Q: The target is Cmr5, a CRISPR type III-B protein from Thermococcaceae: MGLRSLEQERAKFAYDCVSEVRRSGEETQKRYVSYVKSAPALILTNGLGQALAFYLSKMGNGGELEHSAINPEVFEEGEKRAYAFLYSHITGWLAEKMTGGKDPLKVYMEGDSMTAIAITEEALALLNWLKRFGDAMLKKDKNGEG

The starting design is a 76-residue minibinder: SPSPEEDAAFDARVNARVDAFLEALSGLPFDVQFIPLAELFIDLFKEAKKENKVDNLEEIGHERMDGVEEAEEAAQ

Predicted starting complex, target first:
Amino acid sequence: MGLRSLEQERAKFAYDCVSEVRRSGEETQKRYVSYVKSAPALILTNGLGQALAFYLSKMGNGGELEHSAINPEVFEEGEKRAYAFLYSHITGWLAEKMTGGKDPLKVYMEGDSMTAIAITEEALALLNWLKRFGDAMLKKDKNGEG
Amino acid sequence: SPSPEEDAAFDARVNARVDAFLEALSGLPFDVQFIPLAELFIDLFKEAKKENKVDNLEEIGHERMDGVEEAEEAAQ
Repeated sequence: MGLRSLEQERAKFAYDCVSEVRRSGEETQKRYVSYVKSAPALILTNGLGQALAFYLSKMGNGGELEHSAINPEVFEEGEKRAYAFLYSHITGWLAEKMTGGKDPLKVYMEGDSMTAIAITEEALALLNWLKRFGDAMLKKDKNGEG
Repeated sequence: SPSPEEDAAFDARVNARVDAFLEALSGLPFDVQFIPLAELFIDLFKEAKKENKVDNLEEIGHERMDGVEEAEEAAQ
């Protein structure tokens, strides 16, 4: 009673995430917007685990770090940093709300199908807010209007 | 580049809209207020881009969203 809804927390977390990306350069911002917009399709097509592993691989050698140890700002501006932001935003949220601080990729891969579904649905719900704030607040390519 | 007068006018318009918005929702549960507030800011950011005021609005957004959460916390 009087407790914040999960949707309120999701929206606030997403706003803070996108505000964080704004501190990086224009190329990082453009890439992040592009990746967050394509993330739902990637997840729905390949599964959350494969999507997260893909983002991790795009970050290079730093991709083997625990989610809590990832600092996007140590990555090179552009693609690597944008993937680092997206990965850390998704896994940071999931760790806080779904997995009790445990590595969400591990929990997803080792859990049963009901756990995988729940984590995936939560990731998609967060991505909806990240996409909306990202589109509104971040720099984009000219053609990104459509 | 924006003038101090343009910045002040933008900030005043935004704060007036947010004040009126929150007053209209006054008395509702805080989470019921917060979601429409977040949606209002999405629309405001689209306007701010056209006026090159995104930095100004981001600061206001943090203050107003944090303010709602602080009021919620104090009401417990």

Where do they meet?

A: The binder's second and third helices cover a mostly helical site. Target Tyr15, Trp129, Phe133 and Met137 offer hydrophobic surface, bordered by the positively charged Arg4, Lys12, Arg22 and Arg132. All structures and binding effects here are computed, and only experiments could confirm them.

Q: Should I expect Phe30Tyr + Gly67Ala in the binder to leave binding intact, or change it?

A: The predicted change is for the better, and this becomes the parent sequence. Position 30 only grazes target Gln8 with either ring, and position 67 makes no lasting contact. Binder Gln76 gains a hydrogen bond to target Gly2's backbone. Alanine may steady the third helix, but neither mutation can be credited alone.

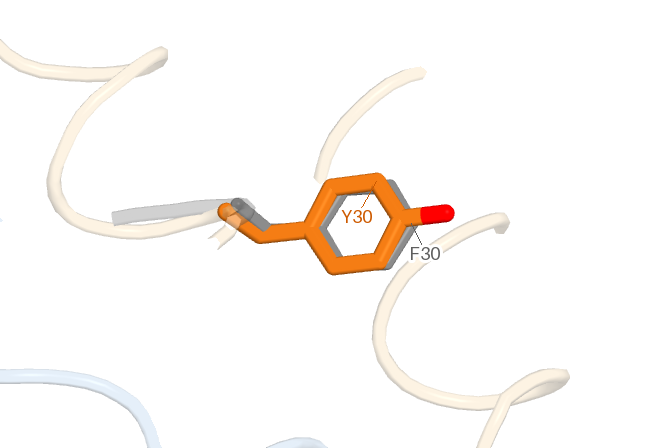
Phe30Tyr, with the old side chain gray and the new orange; target residues, blue in other close-ups, are too distant to be drawn. These views use one predicted model apiece and draw its polar contacts as dashes; the description keeps to bonds found in a majority of the models.

Q: Predict the effect of Glu58Arg + Glu72Tyr on complex formation.

A: It is predicted to be strongly disfavoured. In the third helix, Glu58 forms salt bridges with target Arg22 and Arg23, and Glu72 with target Arg4. The variant cannot be placed reliably, so charge repulsion at 58 is only a plausible contributor.

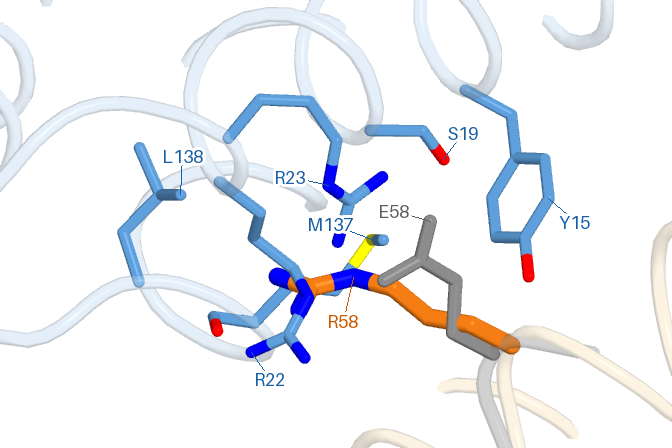
Glu58Arg overlaid on the parent's pose, near target Tyr15, Ser19, Arg22 and Arg23.

Q: Is Met65Phe predicted to strengthen or weaken binding?

A: Neither; predicted binding stays about the same, and the parent is kept. Met65, in the third helix, rests against target Lys12, Tyr15 and Phe133. Phenylalanine retains Lys12 and Tyr15, which apparently suffices.

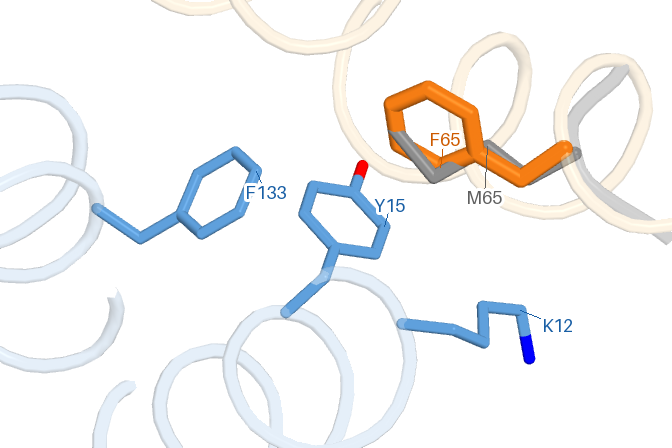
Met65Phe beside target Lys12, Tyr15 and Phe133.

Q: Can I order Lys49Glu + Val54Ala without worrying about losing binding?

A: No, predicted binding drops sharply. Lys49, in the second helix, donates hydrogen bonds to the target backbone at Asp135, Ala136 and Leu138, which a glutamate side chain cannot do. Val54 leans on target Arg22, which the shorter alanine hardly reaches. Either loss could matter.

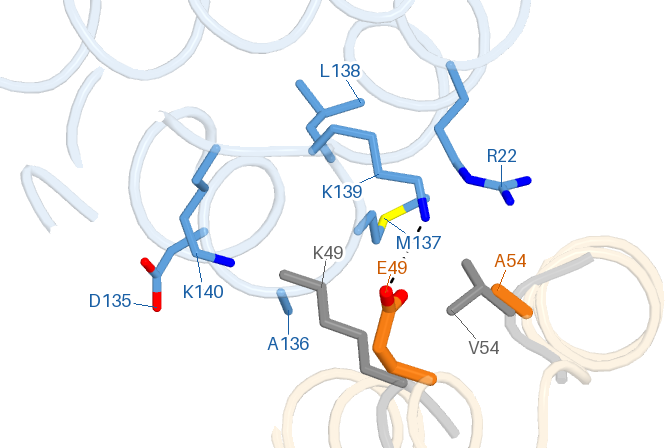
Lys49Glu + Val54Ala with target Arg22 and Asp135 through Lys140.

Q: Explain what Glu69Trp + Glu72Asn does to binding.

A: It impairs predicted binding. Tryptophan keeps Glu69's contacts with target Arg4 and Lys12 and spreads onto Gln8 and Glu9. Asparagine, however, loses Glu72's hold on target Arg4 and Gln8. It may be too short, though this trial cannot separate the two mutations.

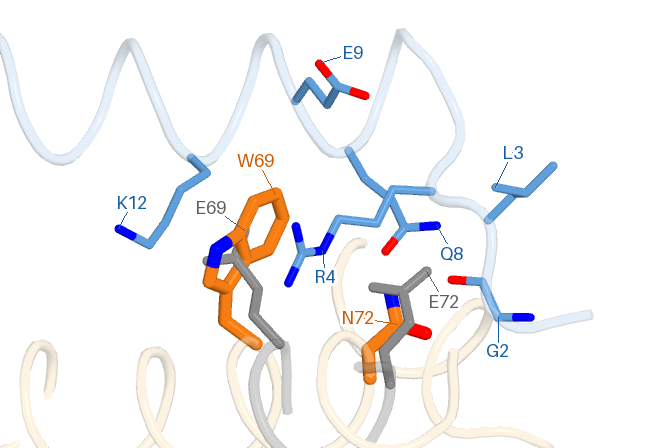
Glu69Trp + Glu72Asn near target Arg4, Gln8, Glu9 and Lys12.

Q: Assume Phe45Ile + Glu58Arg is introduced. Is binding predicted to drop?

A: Yes, it is predicted to drop steeply, and no trustworthy pose emerges. Phe45, in the second helix, nestles against target Tyr15, Ala136 and Met137. Isoleucine may fill that space poorly, while Arg58 would again face the target's arginines.

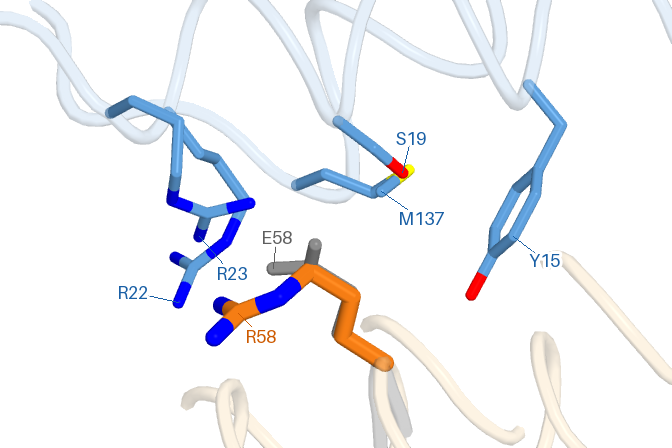
Glu58Arg superimposed on the parent's pose, with target Tyr15, Arg22, Arg23 and Met137.

Q: Should I expect Glu72Lys to preserve binding, or change it?

A: Expect a large change for the worse. Lysine keeps the hydrogen bond to target Gln8 but loses target Arg4, as do binder Glu69 and Glu73. A positive charge here probably repels that arginine and unsettles its other partners.

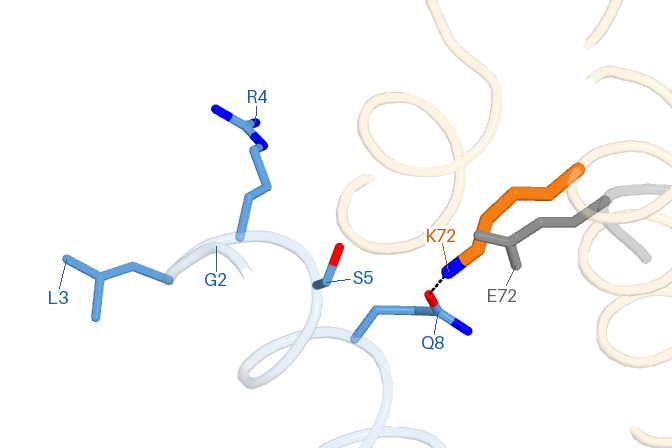
Glu72Lys beside target Leu3, Arg4 and Gln8.

Q: Predict how Phe34Trp affects complex formation.

A: The prediction is strongly unfavourable. Phe34, in the second helix, lies against target Gln8 and Lys12. Tryptophan also reaches Ala11, but binder Glu69, Glu72 and Glu73 each lose an interaction with target Arg4. The larger ring may disturb the neighbouring fit.

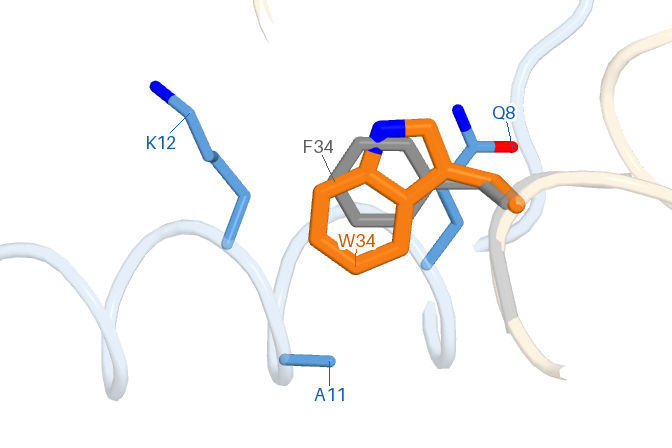
Phe34Trp with target Gln8, Ala11 and Lys12.

Q: Is Phe34Asp predicted to strengthen or weaken binding?

A: It is predicted to weaken it greatly. The variant's placement is uncertain, but a small charged group presumably cannot replace the ring against target Gln8 and Lys12. Together with tryptophan, this suggests that both size and hydrophobicity matter.

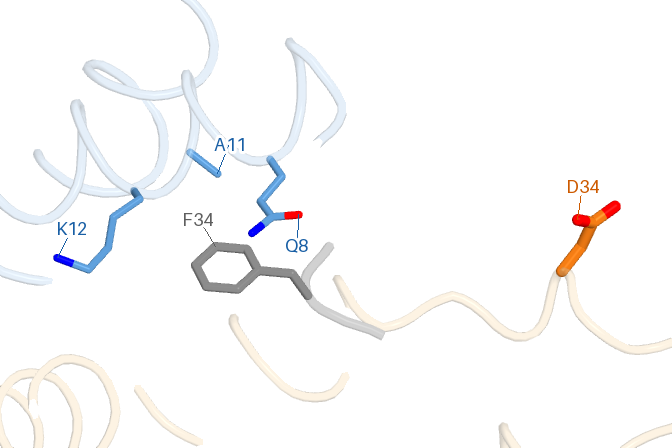
Phe34Asp overlaid on the parent's pose, beside target Gln8, Ala11 and Lys12.

Q: Can I order Ile35Ser + Glu72Thr without risking binding?

A: No, binding is expected to fall substantially. Ile35, in the second helix, sits against target Glu7 and Trp129, and the small, polar serine gives up that packing. Threonine at 72 keeps no stable contact with target Arg4 or Gln8. Both mutations may contribute.

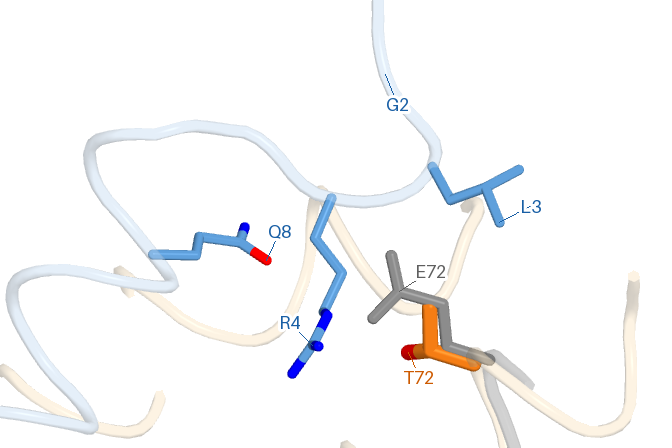
Glu72Thr near target Gly2, Leu3, Arg4 and Gln8.

Q: Explain what Lys49Phe + Glu72Phe does to binding.

A: It severely impairs modelled binding. Phe49 touches target Met137 and Leu138, and Phe72 touches target Gly2, Leu3 and Arg4. Yet the hydrogen bonds at both positions vanish, along with the salt bridge at 72. Hydrophobic contact seems a poor substitute.

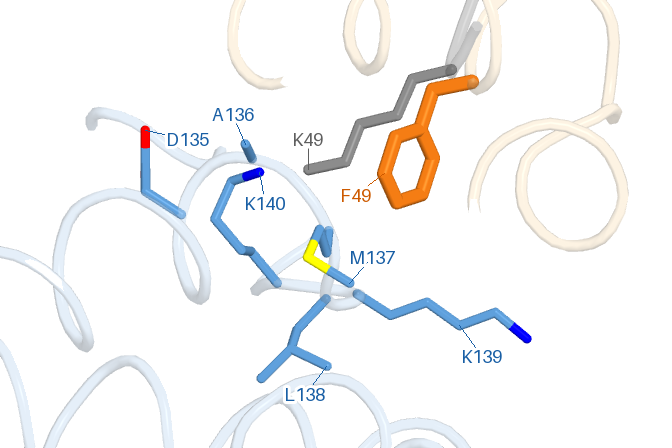
Lys49Phe alongside target Asp135 through Lys140.

Q: Suppose Glu58Leu is introduced. Is binding predicted to drop?

A: Yes, it is predicted to drop. Leucine keeps the backbone hydrogen bond to target Tyr15 and still touches Arg22, but cannot form salt bridges with Arg22 and Arg23. This single mutation suggests that the negative charge is useful.

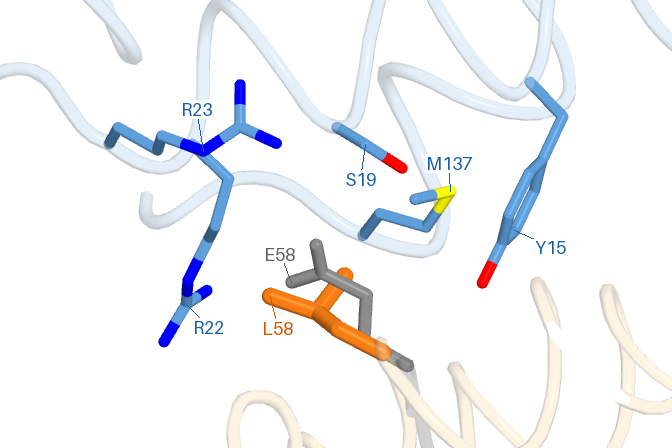
Glu58Leu with target Tyr15, Ser19, Arg22 and Arg23.

Q: Should I expect Glu39Gln to leave binding intact, or change it?

A: Expect a change for the worse. Glu39, in the second helix, forms a salt bridge with target Arg132. Glutamine is similar in size but neutral, and only brushes Arg132 and Trp129, so the lost charge is the likely cause.

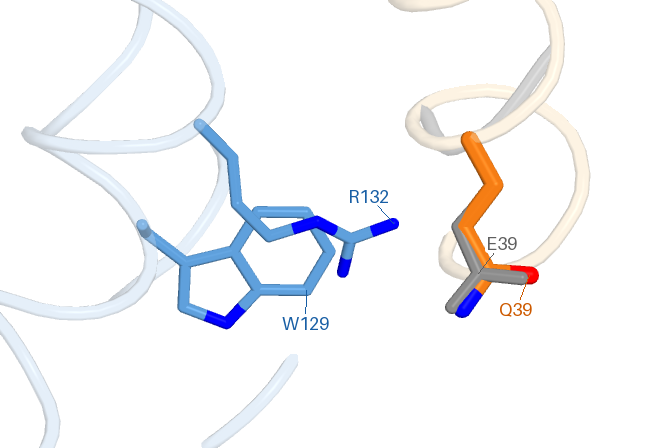
Glu39Gln beside target Trp129 and Arg132.

Q: Predict the effect of Glu72Gln on complex formation.

A: It is predicted to be favoured, and this becomes the parent sequence. Glutamine gives up the salt bridge to target Arg4 but still lies against it, keeps the hydrogen bond to Gln8, and adds one to Leu3's backbone. Its amide has glutamate's reach and can also donate hydrogen bonds, which may outweigh the lost charge.

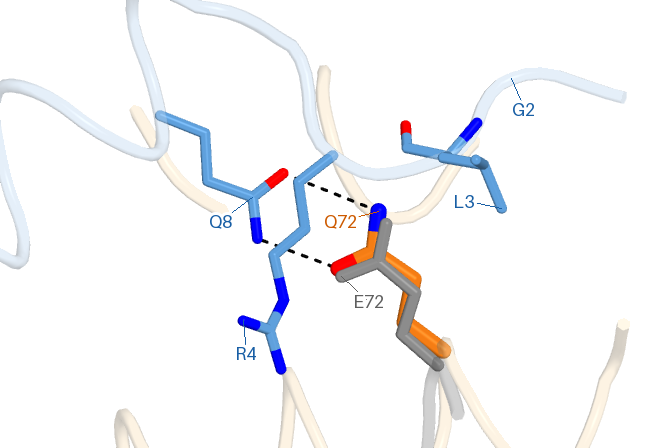
Glu72Gln with target Gly2, Leu3, Arg4 and Gln8.

Q: Is Ala9Glu + Met65Phe predicted to strengthen or weaken binding?

A: Neither; predicted binding roughly matches the new parent, which is retained. Position 9, in the first helix, has no lasting target contact with either residue, and both side chains at 65 meet target Lys12 and Tyr15.

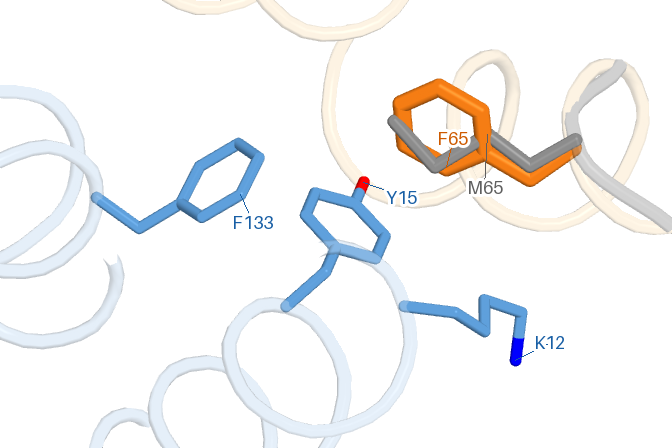
Met65Phe near target Lys12, Tyr15 and Phe133.

Q: Can I order Met65Phe alone on this parent without losing binding?

A: Yes, predicted binding holds steady, though the mutation is not carried forward. Contact with target Lys12 and Tyr15 persists. Binder Ile35 and Gln72 lose their packing against target Gln8 and Arg4, respectively, at no evident cost.

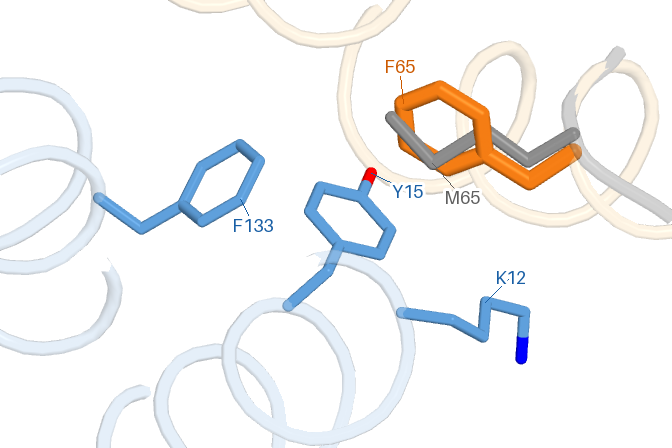
Met65Phe with target Lys12, Tyr15 and Phe133.

Q: Which design comes out best overall?

A: Phe30Tyr + Gly67Ala + Glu72Gln, predicted to bind better than the starting design: SPSPEEDAAFDARVNARVDAFLEALSGLPYDVQFIPLAELFIDLFKEAKKENKVDNLEEIGHERMDAVEEAQEAAQ

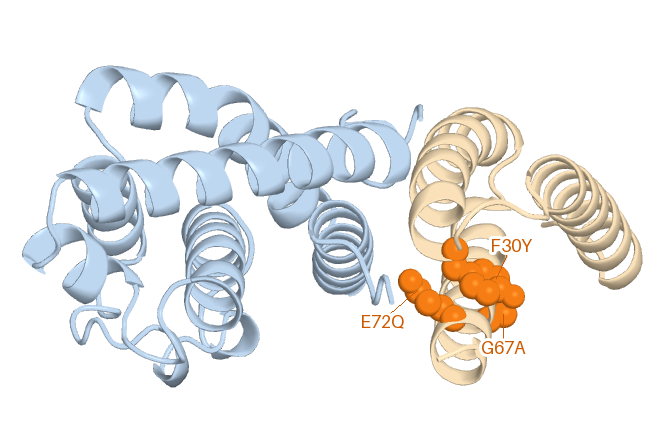
The final complex, with the target pale blue, the binder pale orange, and the side chains of Phe30Tyr + Gly67Ala + Glu72Gln as orange spheres.

Q: What does this target want from a binder?

A: The predictions favour a hydrophobic centre of binder Phe34, Ile35, Ala38, Ile42, Phe45 and Met65, although only 34 and 65 are probed individually. Position 34 prefers phenylalanine to tryptophan or aspartate, while 65 accepts methionine or phenylalanine.

Around that centre, they favour glutamates at 39 and 58, facing target Arg132 and Arg22, and glutamine at 72, reaching target Leu3, Arg4 and Gln8. Paired mutations also support keeping Tyr30 with Ala67, and Lys49 as a donor to the target backbone.

They argue against positive charge at 72 and probably 58, and against neutralising 39 or 58. Short or aromatic side chains at 72 also look unfavourable, though that evidence comes only from paired mutations.